The site on peptide deformylase posed a mixed chemical problem: a binder had to cover greasy side chains, accommodate the charges between them and pair with exposed backbone. Each effect on binding described here came from calculations on modelled structures, not from experiments.

Target: MLYKILTHPNKELRKKSQRILVAEICTDEMQKFLIDMSKTMITKDGVGLAAPQIGVLNRIIVVAYRDKVLALINPVLSKKSWLTEVEEEGCLSVPGVYGLVKRHRKITVSAYNEKAEKINFDARGLLARIIQHEVDHLDGVLFIDKVKKITQGIMPKLDE

Starting binder: MSEEEEKDEIEKKEVEKELEKEKSISFLSMLVAILFMYMGYSEEEKKEIAERADKDFDEEQKKIIKKYARRMERKYKRAKRKGEKLRLPF

Co-folded model of the target and the binder:
């Protein structure tokens, strides 16, 4: 099943997502959801997707990396580097708009994977940027809230 | 909508149809590999991906994979001509 991407100014994008129970991860329903979410991301030509973007207010993100999709459940970011980078971002939920956003160059990610295993790893560069972007969605934050300069498209109204 | 945009939408529908099949995880993995390669571009990885596609997929799937790869390459080349990195949404 492929999900519809919710677009700004849909108010669901502004809601805070809730943690899920680790016991739910290996259920048939969650396994199918993670697969369908990953397929949705790829069919939309995205490199990341957060569950609230498809109307599911749970703390689940997926990220395209190398030859697989990383599923990160209940992700927590820590050890955010002092050094930052300003690079261009776009979002499936804000179509046609790209802009420069400041992100930490390195972060530590703690999460559960699709096998309900607790994982902890360091991310840097593009991977770190994508993960920070997706985790913001879980808190109702869109990249346009943080954009320094629009590089393509027109800045949408934030207060809708 | 331009002819190129209509072609892109048709090719996206082909990918969607293949991804709806029950045995689509390896196909998804192949598409992710292509996507990541153009985000980080490497000629060695292109050769490896082509070999996997030839080995692991039937002729209809290979046609779809090839079209997908060409679409990503077109996006990459357009960005490169502007002195930019490939734009894919997060």
């Amino acid at each position: 099943m492929l999900y519809k991407i919710l677009t700004h100014p849909n108010k669901e994008l502004r809601k805070k997502s809730q943690r899920i129970l680790v016991a739910e991860i290996c259920t048939d329903e969650m396994q199918k959801f993670l697969i369908d979410m990953s397929k949705t991301m790829i069919t939309k030509d995205g490199v990341g997707l957060a569950a609230p973007q498809i109307g599911v207010l749970n703390r689940i993100i997926v990220v395209a990396y190398r030859d697989k999709v990383l599923a990160l459940i209940n992700p927590v970011l820590s050890k955010k580097s002092w050094l930052t980078e300003v690079e261009e971002e776009g979002c499936l939920s804000v179509p046609g708009v790209y802009g420069l956003v400041k992100r930490h160059r390195k972060i530590t990610v703690s999460a559960y994977n699709e096998k309900a295993e607790k994982i902890n790893f360091d991310a840097r560069g593009l991977l770190a940027r994508i993960i920070q972007h997706e985790v913001d969605h879980l808190d109702g934050v869109l990249f346009i809230d943080k954009v320094k300069k629009i590089t393509q498209g027109i800045m949408p109204k934030l207060d809708e | 909508m331009s002819e190129e945009e209509e072609k892109d939408e048709i090719e996206k529908k082909e990918v969607e149809k293949e991804l709806e099949k029950e045995k689509s995880i390896s196909f998804l993995s192949m598409l992710v590999a292509i996507l990541f390669m153009y985000m980080g571009y490497s000629e060695e990885e292109k050769k490896e991906i082509a070999e996997r596609a030839d080995k692991d997929f039937d002729e209809e799937q290979k046609k779809i994979i090839k079209k997908y790869a060409r679409r990503m390459e077109r996006k990459y080349k357009r960005a490169k001509r502007k002195g930019e990195k490939l734009r894919l949404p997060f």

The starting binder laid its second helix along the target's I35, I42 and A64, surrounded the target's D45 with basic side chains, and tucked its tail beside the target's V47, I130 and H133. Every variant was built on the best design so far, called the template. Swaps always refer to the binder.

## Variant 1

Following I25->K, R52->Y and L88->I, predicted binding was essentially unaltered, and the template stayed. In helix 2, K25 traded contact with the target's I35 for a salt bridge to its E114, while Y52 gave up the bridge to its D67. In the tail, I88 still met the target's V47 and added G46. Gains and losses may have cancelled.

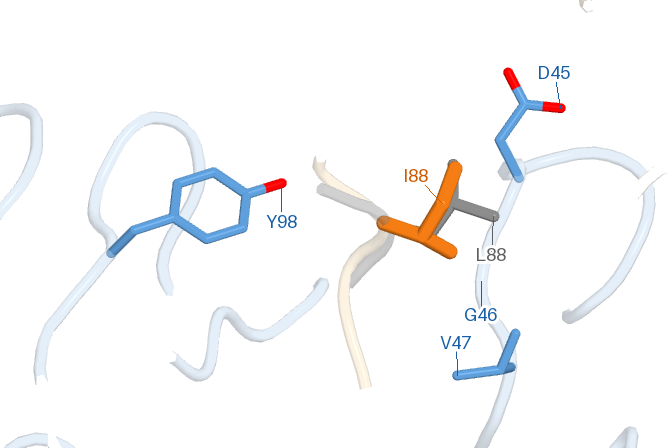
L88->I beside target D45, G46, V47 and Y98, with the old side chain gray, the new one orange and target residues blue. Only one of the repeated predictions is pictured each time, with dashes for its possible hydrogen bonds; a bond that most other predictions lack is treated as absent in the text.

## Variant 2

After E16->D, L28->A, F36->Y and R52->L, the target was predicted to be bound far worse than by the template. L28 had covered the target's S38, K39 and I42, whereas alanine only grazed I42, probably a costly loss of hydrophobic contact. D16 no longer reached the target's L2, and L52 could not pair with its D67. Y36's new hydrogen bond to the target's A64 backbone did not rescue the set.

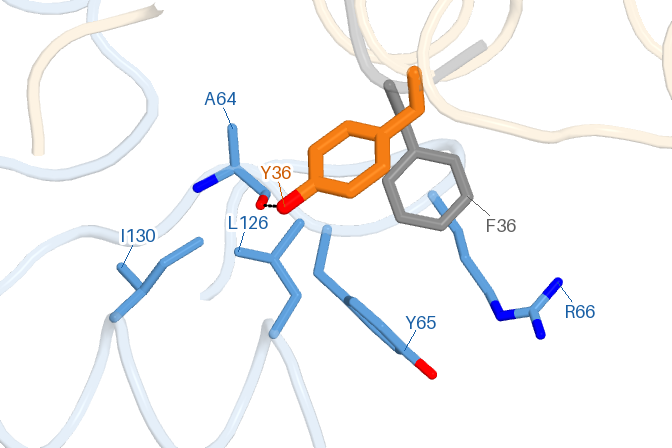
F36->Y near target A64, Y65, R66 and L126.

## Variant 3

I25->Y, V32->Q and P89->Q yielded a binder predicted to grip less firmly than the template. The tail's proline had nestled against the target's D45, G46, C91 and L92. Glutamine hydrogen-bonded to the target's Y98 and C91 backbone but left D45 and G46, and lacked proline's rigidity. Q32 also put a polar group against the target's greasy I42, while Y25 added contact with its E114.

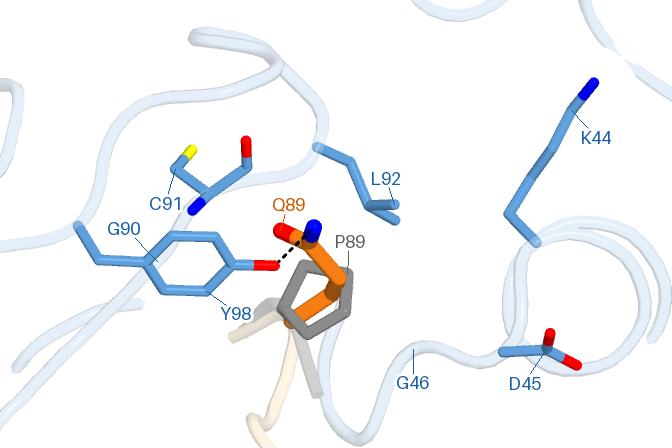
P89->Q among target D45, G46, C91, L92 and Y98.

## Variant 4

Following V15->A, L28->F, F36->L and P89->S, predicted binding was reduced. S89 kept the backbone bond to the target's V47 but, of proline's other neighbours, held only L92. F28 lost the target's S38, and backbone bonds to its K39 and R66 disappeared elsewhere. Position 15 made no lasting contact either way and L36 kept the old partners, making 28 and 89 the likelier causes.

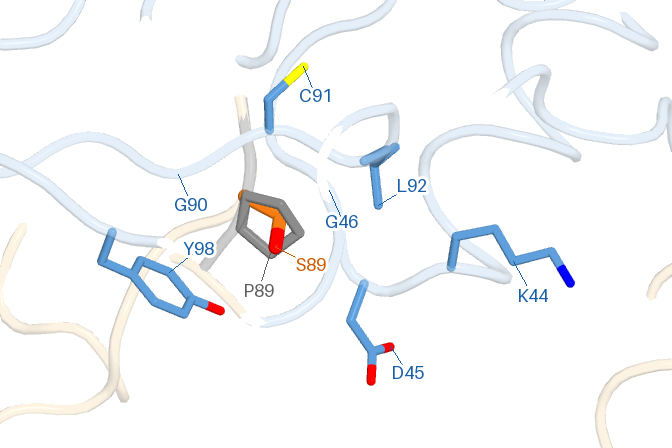
P89->S near target D45, G46, C91 and L92.

## Variant 5

With L35->F, R71->A, L88->F and F90->K, the target was expected to be bound much worse than by the template. K90 kept most of phenylalanine's contacts but lost the target's L126 and brought a positive charge near its I130 and R129, plausibly a poor match. A71 dropped a salt bridge to the target's D45. Both new phenylalanines leaned on the target's V47, possibly crowding it.

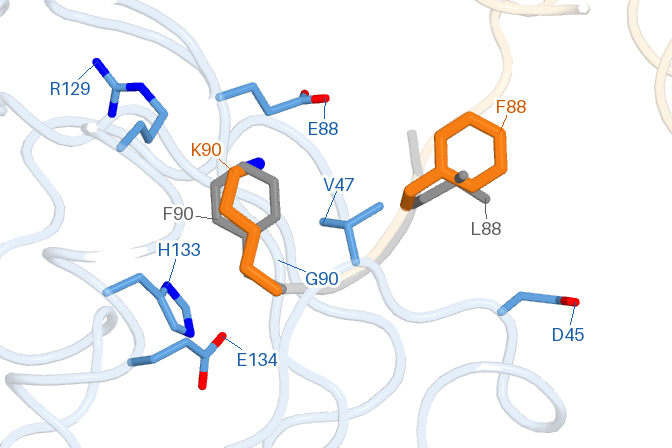
F90->K and L88->F near target V47, G90, R129 and H133.

## Variant 6

E16->L, R52->M and L88->Y gave a binder with a weaker predicted grip than the template's. L16 still touched the target's L2 and T43, though without a charge, and M52 lost the bridge to its D67. Y88 spread onto the target's D45 as the binder's P89 lost contact with it, suggesting that the larger ring disturbed the tail.

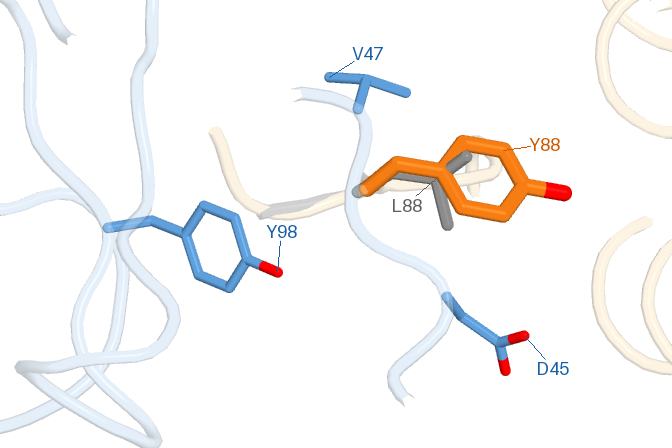
L88->Y beside target D45, V47 and Y98.

## Variant 7

Following E16->F, L19->V, K21->A and A33->P, predicted binding fell sharply. A33 had made a backbone hydrogen bond with the target's R66. Proline has no amide hydrogen and strains helices, and that bond vanished. Helix 1 also loosened: F16 lost the target's L2, V19 only brushed its K39 and T43, and A21 gave up a faint touch on K39.

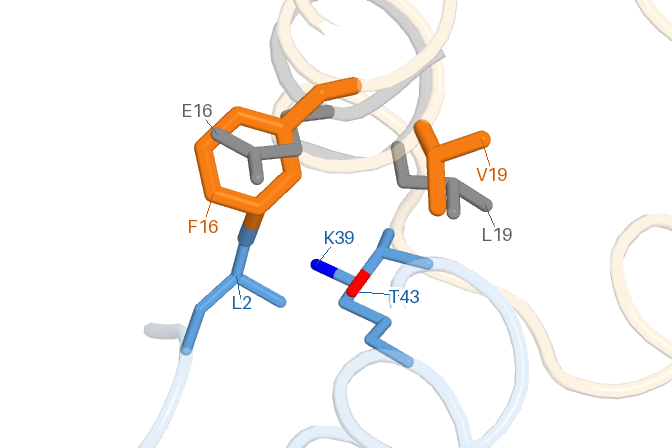
E16->F and L19->V facing target L2, K39 and T43.

## Variant 8

After K12->M, A33->G, R71->E and L88->Y, the target was predicted to be bound worse than by the template. K12 and R71 had both formed salt bridges with the target's D45, and removing them together probably left that acid poorly compensated, although Y88 now touched it. G33 preserved the backbone bond to the target's R66 but lost contact with D67.

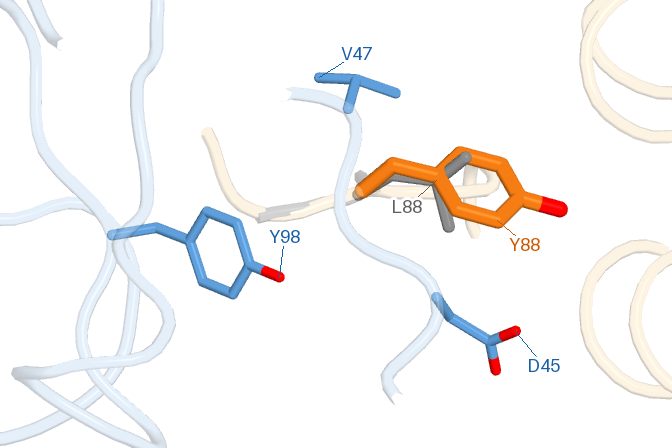
L88->Y alongside target D45, V47 and Y98.

## Variant 9

I25->W, V32->A and F90->M yielded a binder predicted to grip more firmly, and it became the template. Isoleucine had reached only the target's I35, while the broad indole spanned L34, I35, V69 and E114. The smaller A32 kept just the target's A64, perhaps letting helix 2 settle, since the binder's S29 gained a bond to the target's V69 backbone. Flexible, nonpolar M90 retained most of the pocket contacts and added a hydrogen bond with the target's H133.

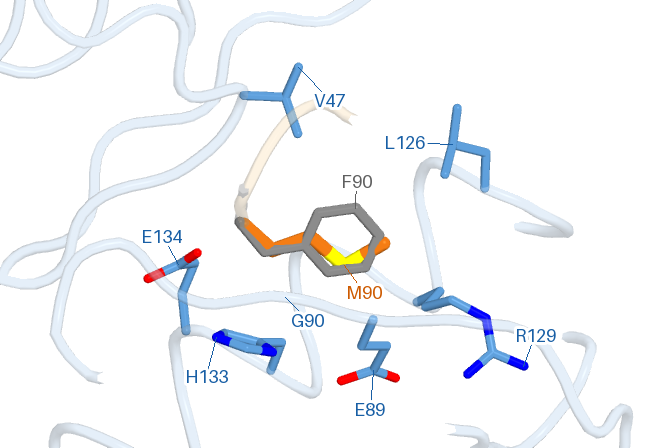
F90->M among target V47, E89, G90, R129 and H133.

## Variant 10

Following K12->R, F36->Q, Y68->F and R71->L, predicted binding was enhanced, and all four were carried forward. In the template, K12 had only skimmed the target. Arginine bridged to the target's D45 and bonded to its T43 backbone, perhaps offsetting the bridge lost at 71. Q36 exchanged some ring contact for bonds to the target's A64 and R66 backbone. F68 stayed against the target's I42 without tyrosine's hydrogen bond.

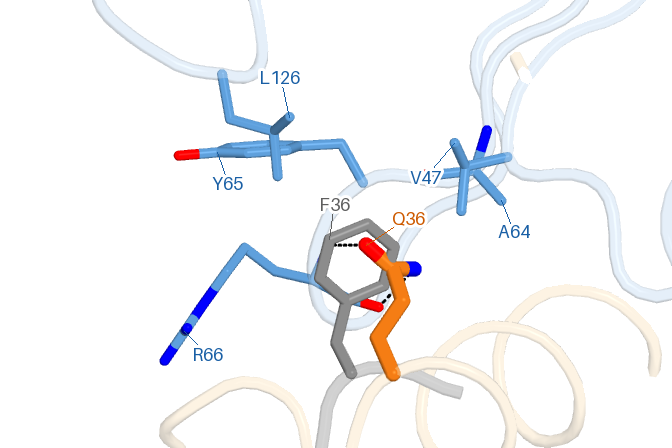
F36->Q near target V47, A64, Y65 and R66.

## Variant 11

With S29->V, Y41->P, R52->V and M72->R, the target was expected to be bound far worse than by the template. V29 lost serine's bond to the target's V69 backbone, P41 left its R66, and V52 left its D67, stripping polar contacts from one stretch. R72 did bridge to the target's D45, but the binder's R12 lost its hold there, so the two arginines may have competed.

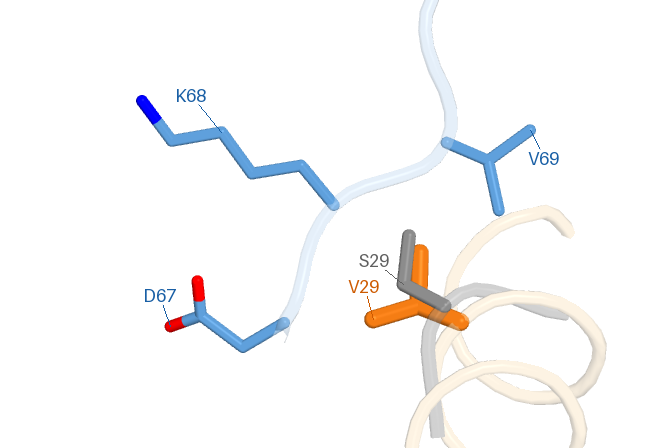
S29->V beside target D67, K68 and V69.

## Variant 12

K23->D, S29->N, Q36->F and Y41->F produced a binder with a firmer predicted grip, and it became the template. Restored F36 lay across the target's V47, A64, Y65 and R66, replacing hydrogen bonds with broader nonpolar contact. N29 preserved the bond to the target's V69, and F41 still touched its R66 without a hydroxyl. D23 lay loosely near the target's K39, where an acid might suit better than lysine. No single swap could be credited.

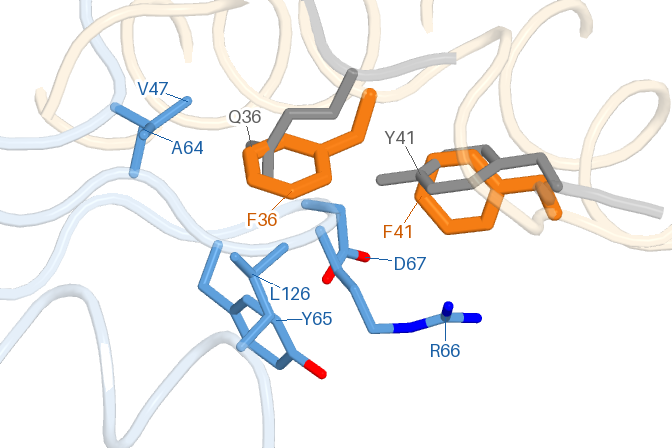
Q36->F and Y41->F near target V47, A64, Y65, R66 and D67.

## Variant 13

Following R12->D, A33->Q and L35->F, predicted binding was greatly reduced. D12 replaced a salt bridge with a like charge beside the target's D45, the most obvious liability. Q33 kept alanine's contacts and F35 added the target's I42, but the binder's F41 and E45 both lost the target's R66, hinting that the extra bulk shifted the fit.

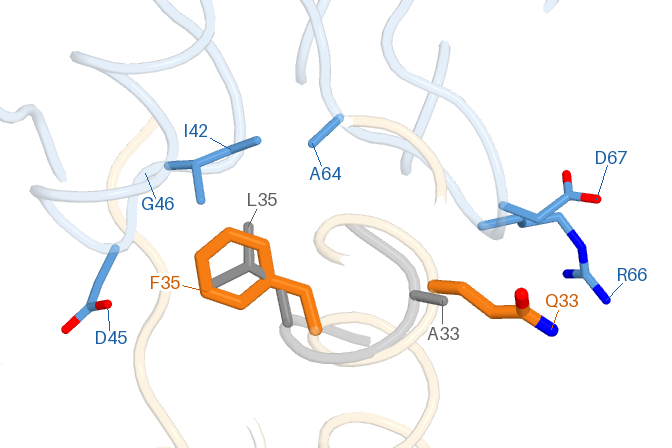
L35->F and A33->Q near target I42, D45, R66 and D67.

## Variant 14

After R12->Y, E20->Q, W25->Y and L31->H, the target was predicted to be bound worse than by the template. The smaller ring at 25 kept the target's I35 and E114 but lost L34 and V69. Y12 offered the target's D45 a neutral hydrogen bond instead of a salt bridge, and H31 set a more polar ring against its I42. Q20's new contact with the target's L2 did not compensate.

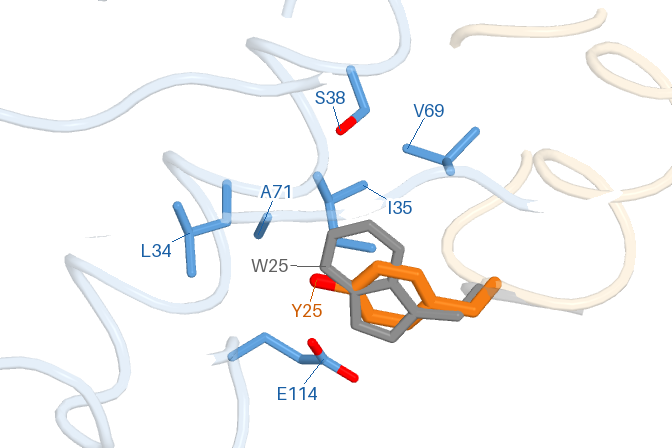
W25->Y near target L34, I35, V69 and E114.

## Variant 15

E22->D, R87->L and M90->N yielded a binder expected to grip less firmly than the template. D22 kept its backbone bond to the target's K39, but the tail rearranged. L87 abandoned the target's E88, Y98 and Q152, salt bridge included, for V47. Short, polar N90 left the pocket at the target's I130 and H133 for G46, C91 and L92, apparently a poor exchange.

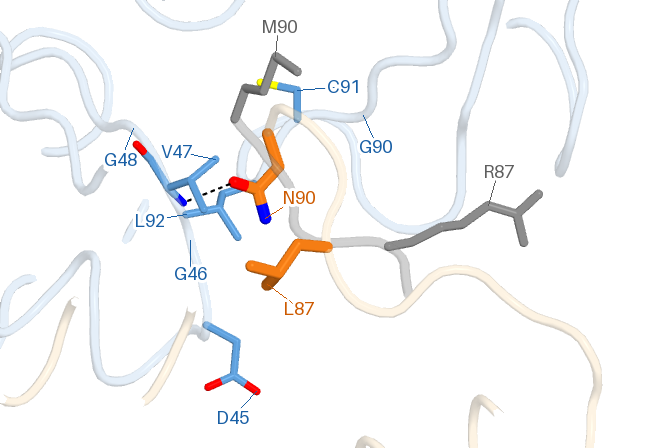
M90->N and R87->L near target G46, V47, C91 and L92.

## Variant 16

Following L19->F, A33->L and M90->H, predicted binding dropped steeply. F19 added the target's I42 and T43, L33 kept alanine's partners, and H90 stayed in the pocket, though without the hydrogen bond to the target's H133. As with Q33, the binder's F41 and E45 lost the target's R66. Histidine's polarity may also have hurt, but the contacts did not fully explain so large a drop.

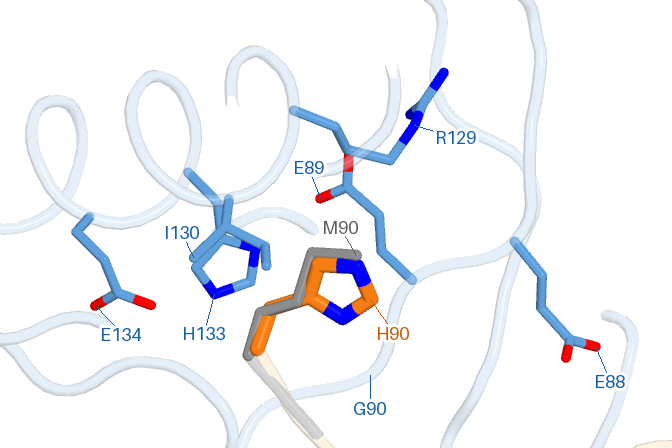
M90->H among target E89, R129, I130 and H133.

## Variant 17

With E16->Y, F36->Q, L88->M and P89->Y, the target was predicted to be bound much worse than by the template. Y16 lost the salt bridge to the target's K44 and contact with L2. Y89 left the target's D45 and G46 for G90 and Y98, while M88 stayed on V47. Q36 regained its backbone bonds and had been tolerated before, so suspicion fell mainly on 16 and 89.

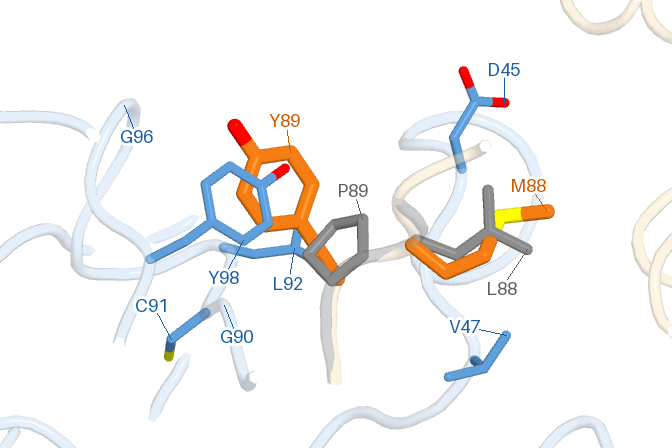
P89->Y and L88->M near target D45, V47, C91, L92 and Y98.

## Variant 18

E22->K, W25->S, A32->L and M39->F gave a binder with a far weaker predicted grip than the template's. S25 surrendered all of tryptophan's contacts. L32 touched more of the target, including I42 and K68, yet the binder's N29 and A33 lost their bonds to the target's backbone, as though leucine had wedged the helix away. K22 kept its backbone bond to the target's K39, and F39 lost a marginal contact with its L126.

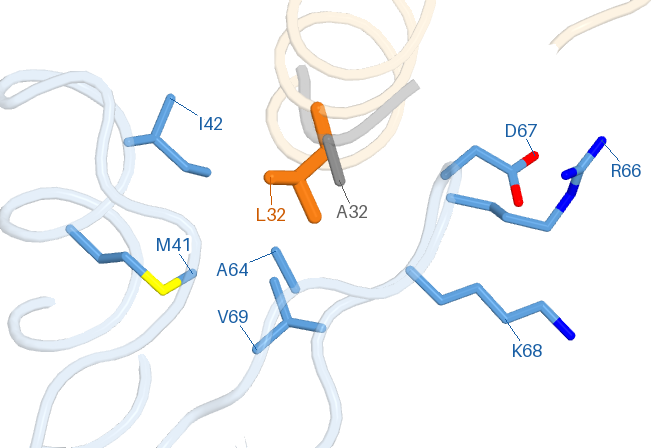
A32->L among target I42, A64, D67, K68 and V69.

## What the predictions favored

Variant 12 was the best overall, predicted to bind far better than the start. It carried K12->R, K23->D, I25->W, S29->N, V32->A, Y41->F, Y68->F, R71->L and F90->M.

Final binder: MSEEEEKDEIERKEVEKELEKEDSWSFLNMLAAILFMYMGFSEEEKKEIAERADKDFDEEQKKIIKKFARLMERKYKRAKRKGEKLRLPM

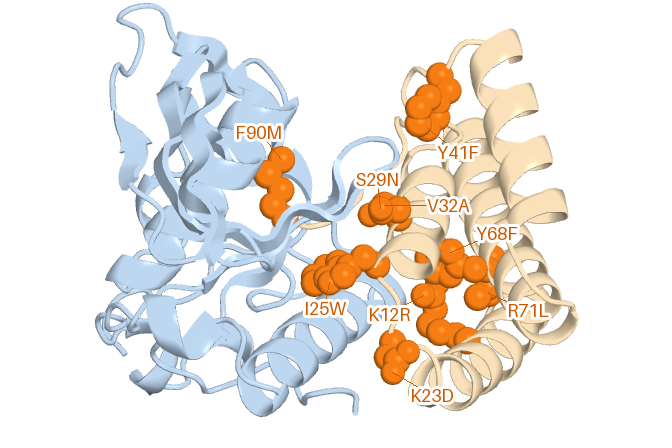
The final complex, with the target pale blue, the binder pale orange and side chains that differ from the start as orange spheres.

Because swaps always came in groups, the preferences at single positions remained inferences. On the binder's helix 2, the predictions favored a broad aromatic at 25 over the target's L34, I35 and V69, leucines at 28 and 31 against its I42, and phenylalanine at 36 by its Y65, with glutamine workable. They also favored a small hydrogen-bonding residue at 29 and alanines at 32 and 33, where the helix ran close to the target's backbone.

On helix 1, they favored arginine at 12 for the target's D45 and glutamate at 16 near its K44. The tail did best with R87 against the target's E88, proline at 89, and nonpolar methionine at 90 beside the target's I130 and H133.

The things to avoid were an acid facing the target's D45 and, on the binder, a shrunken side chain at 25 or 28, bulk at 32, 33 or 35, an aromatic at 88, any replacement of P89, and a polar or charged side chain at 90. Extra contacts often failed to improve predicted binding when existing backbone bonds or salt bridges were lost along the way.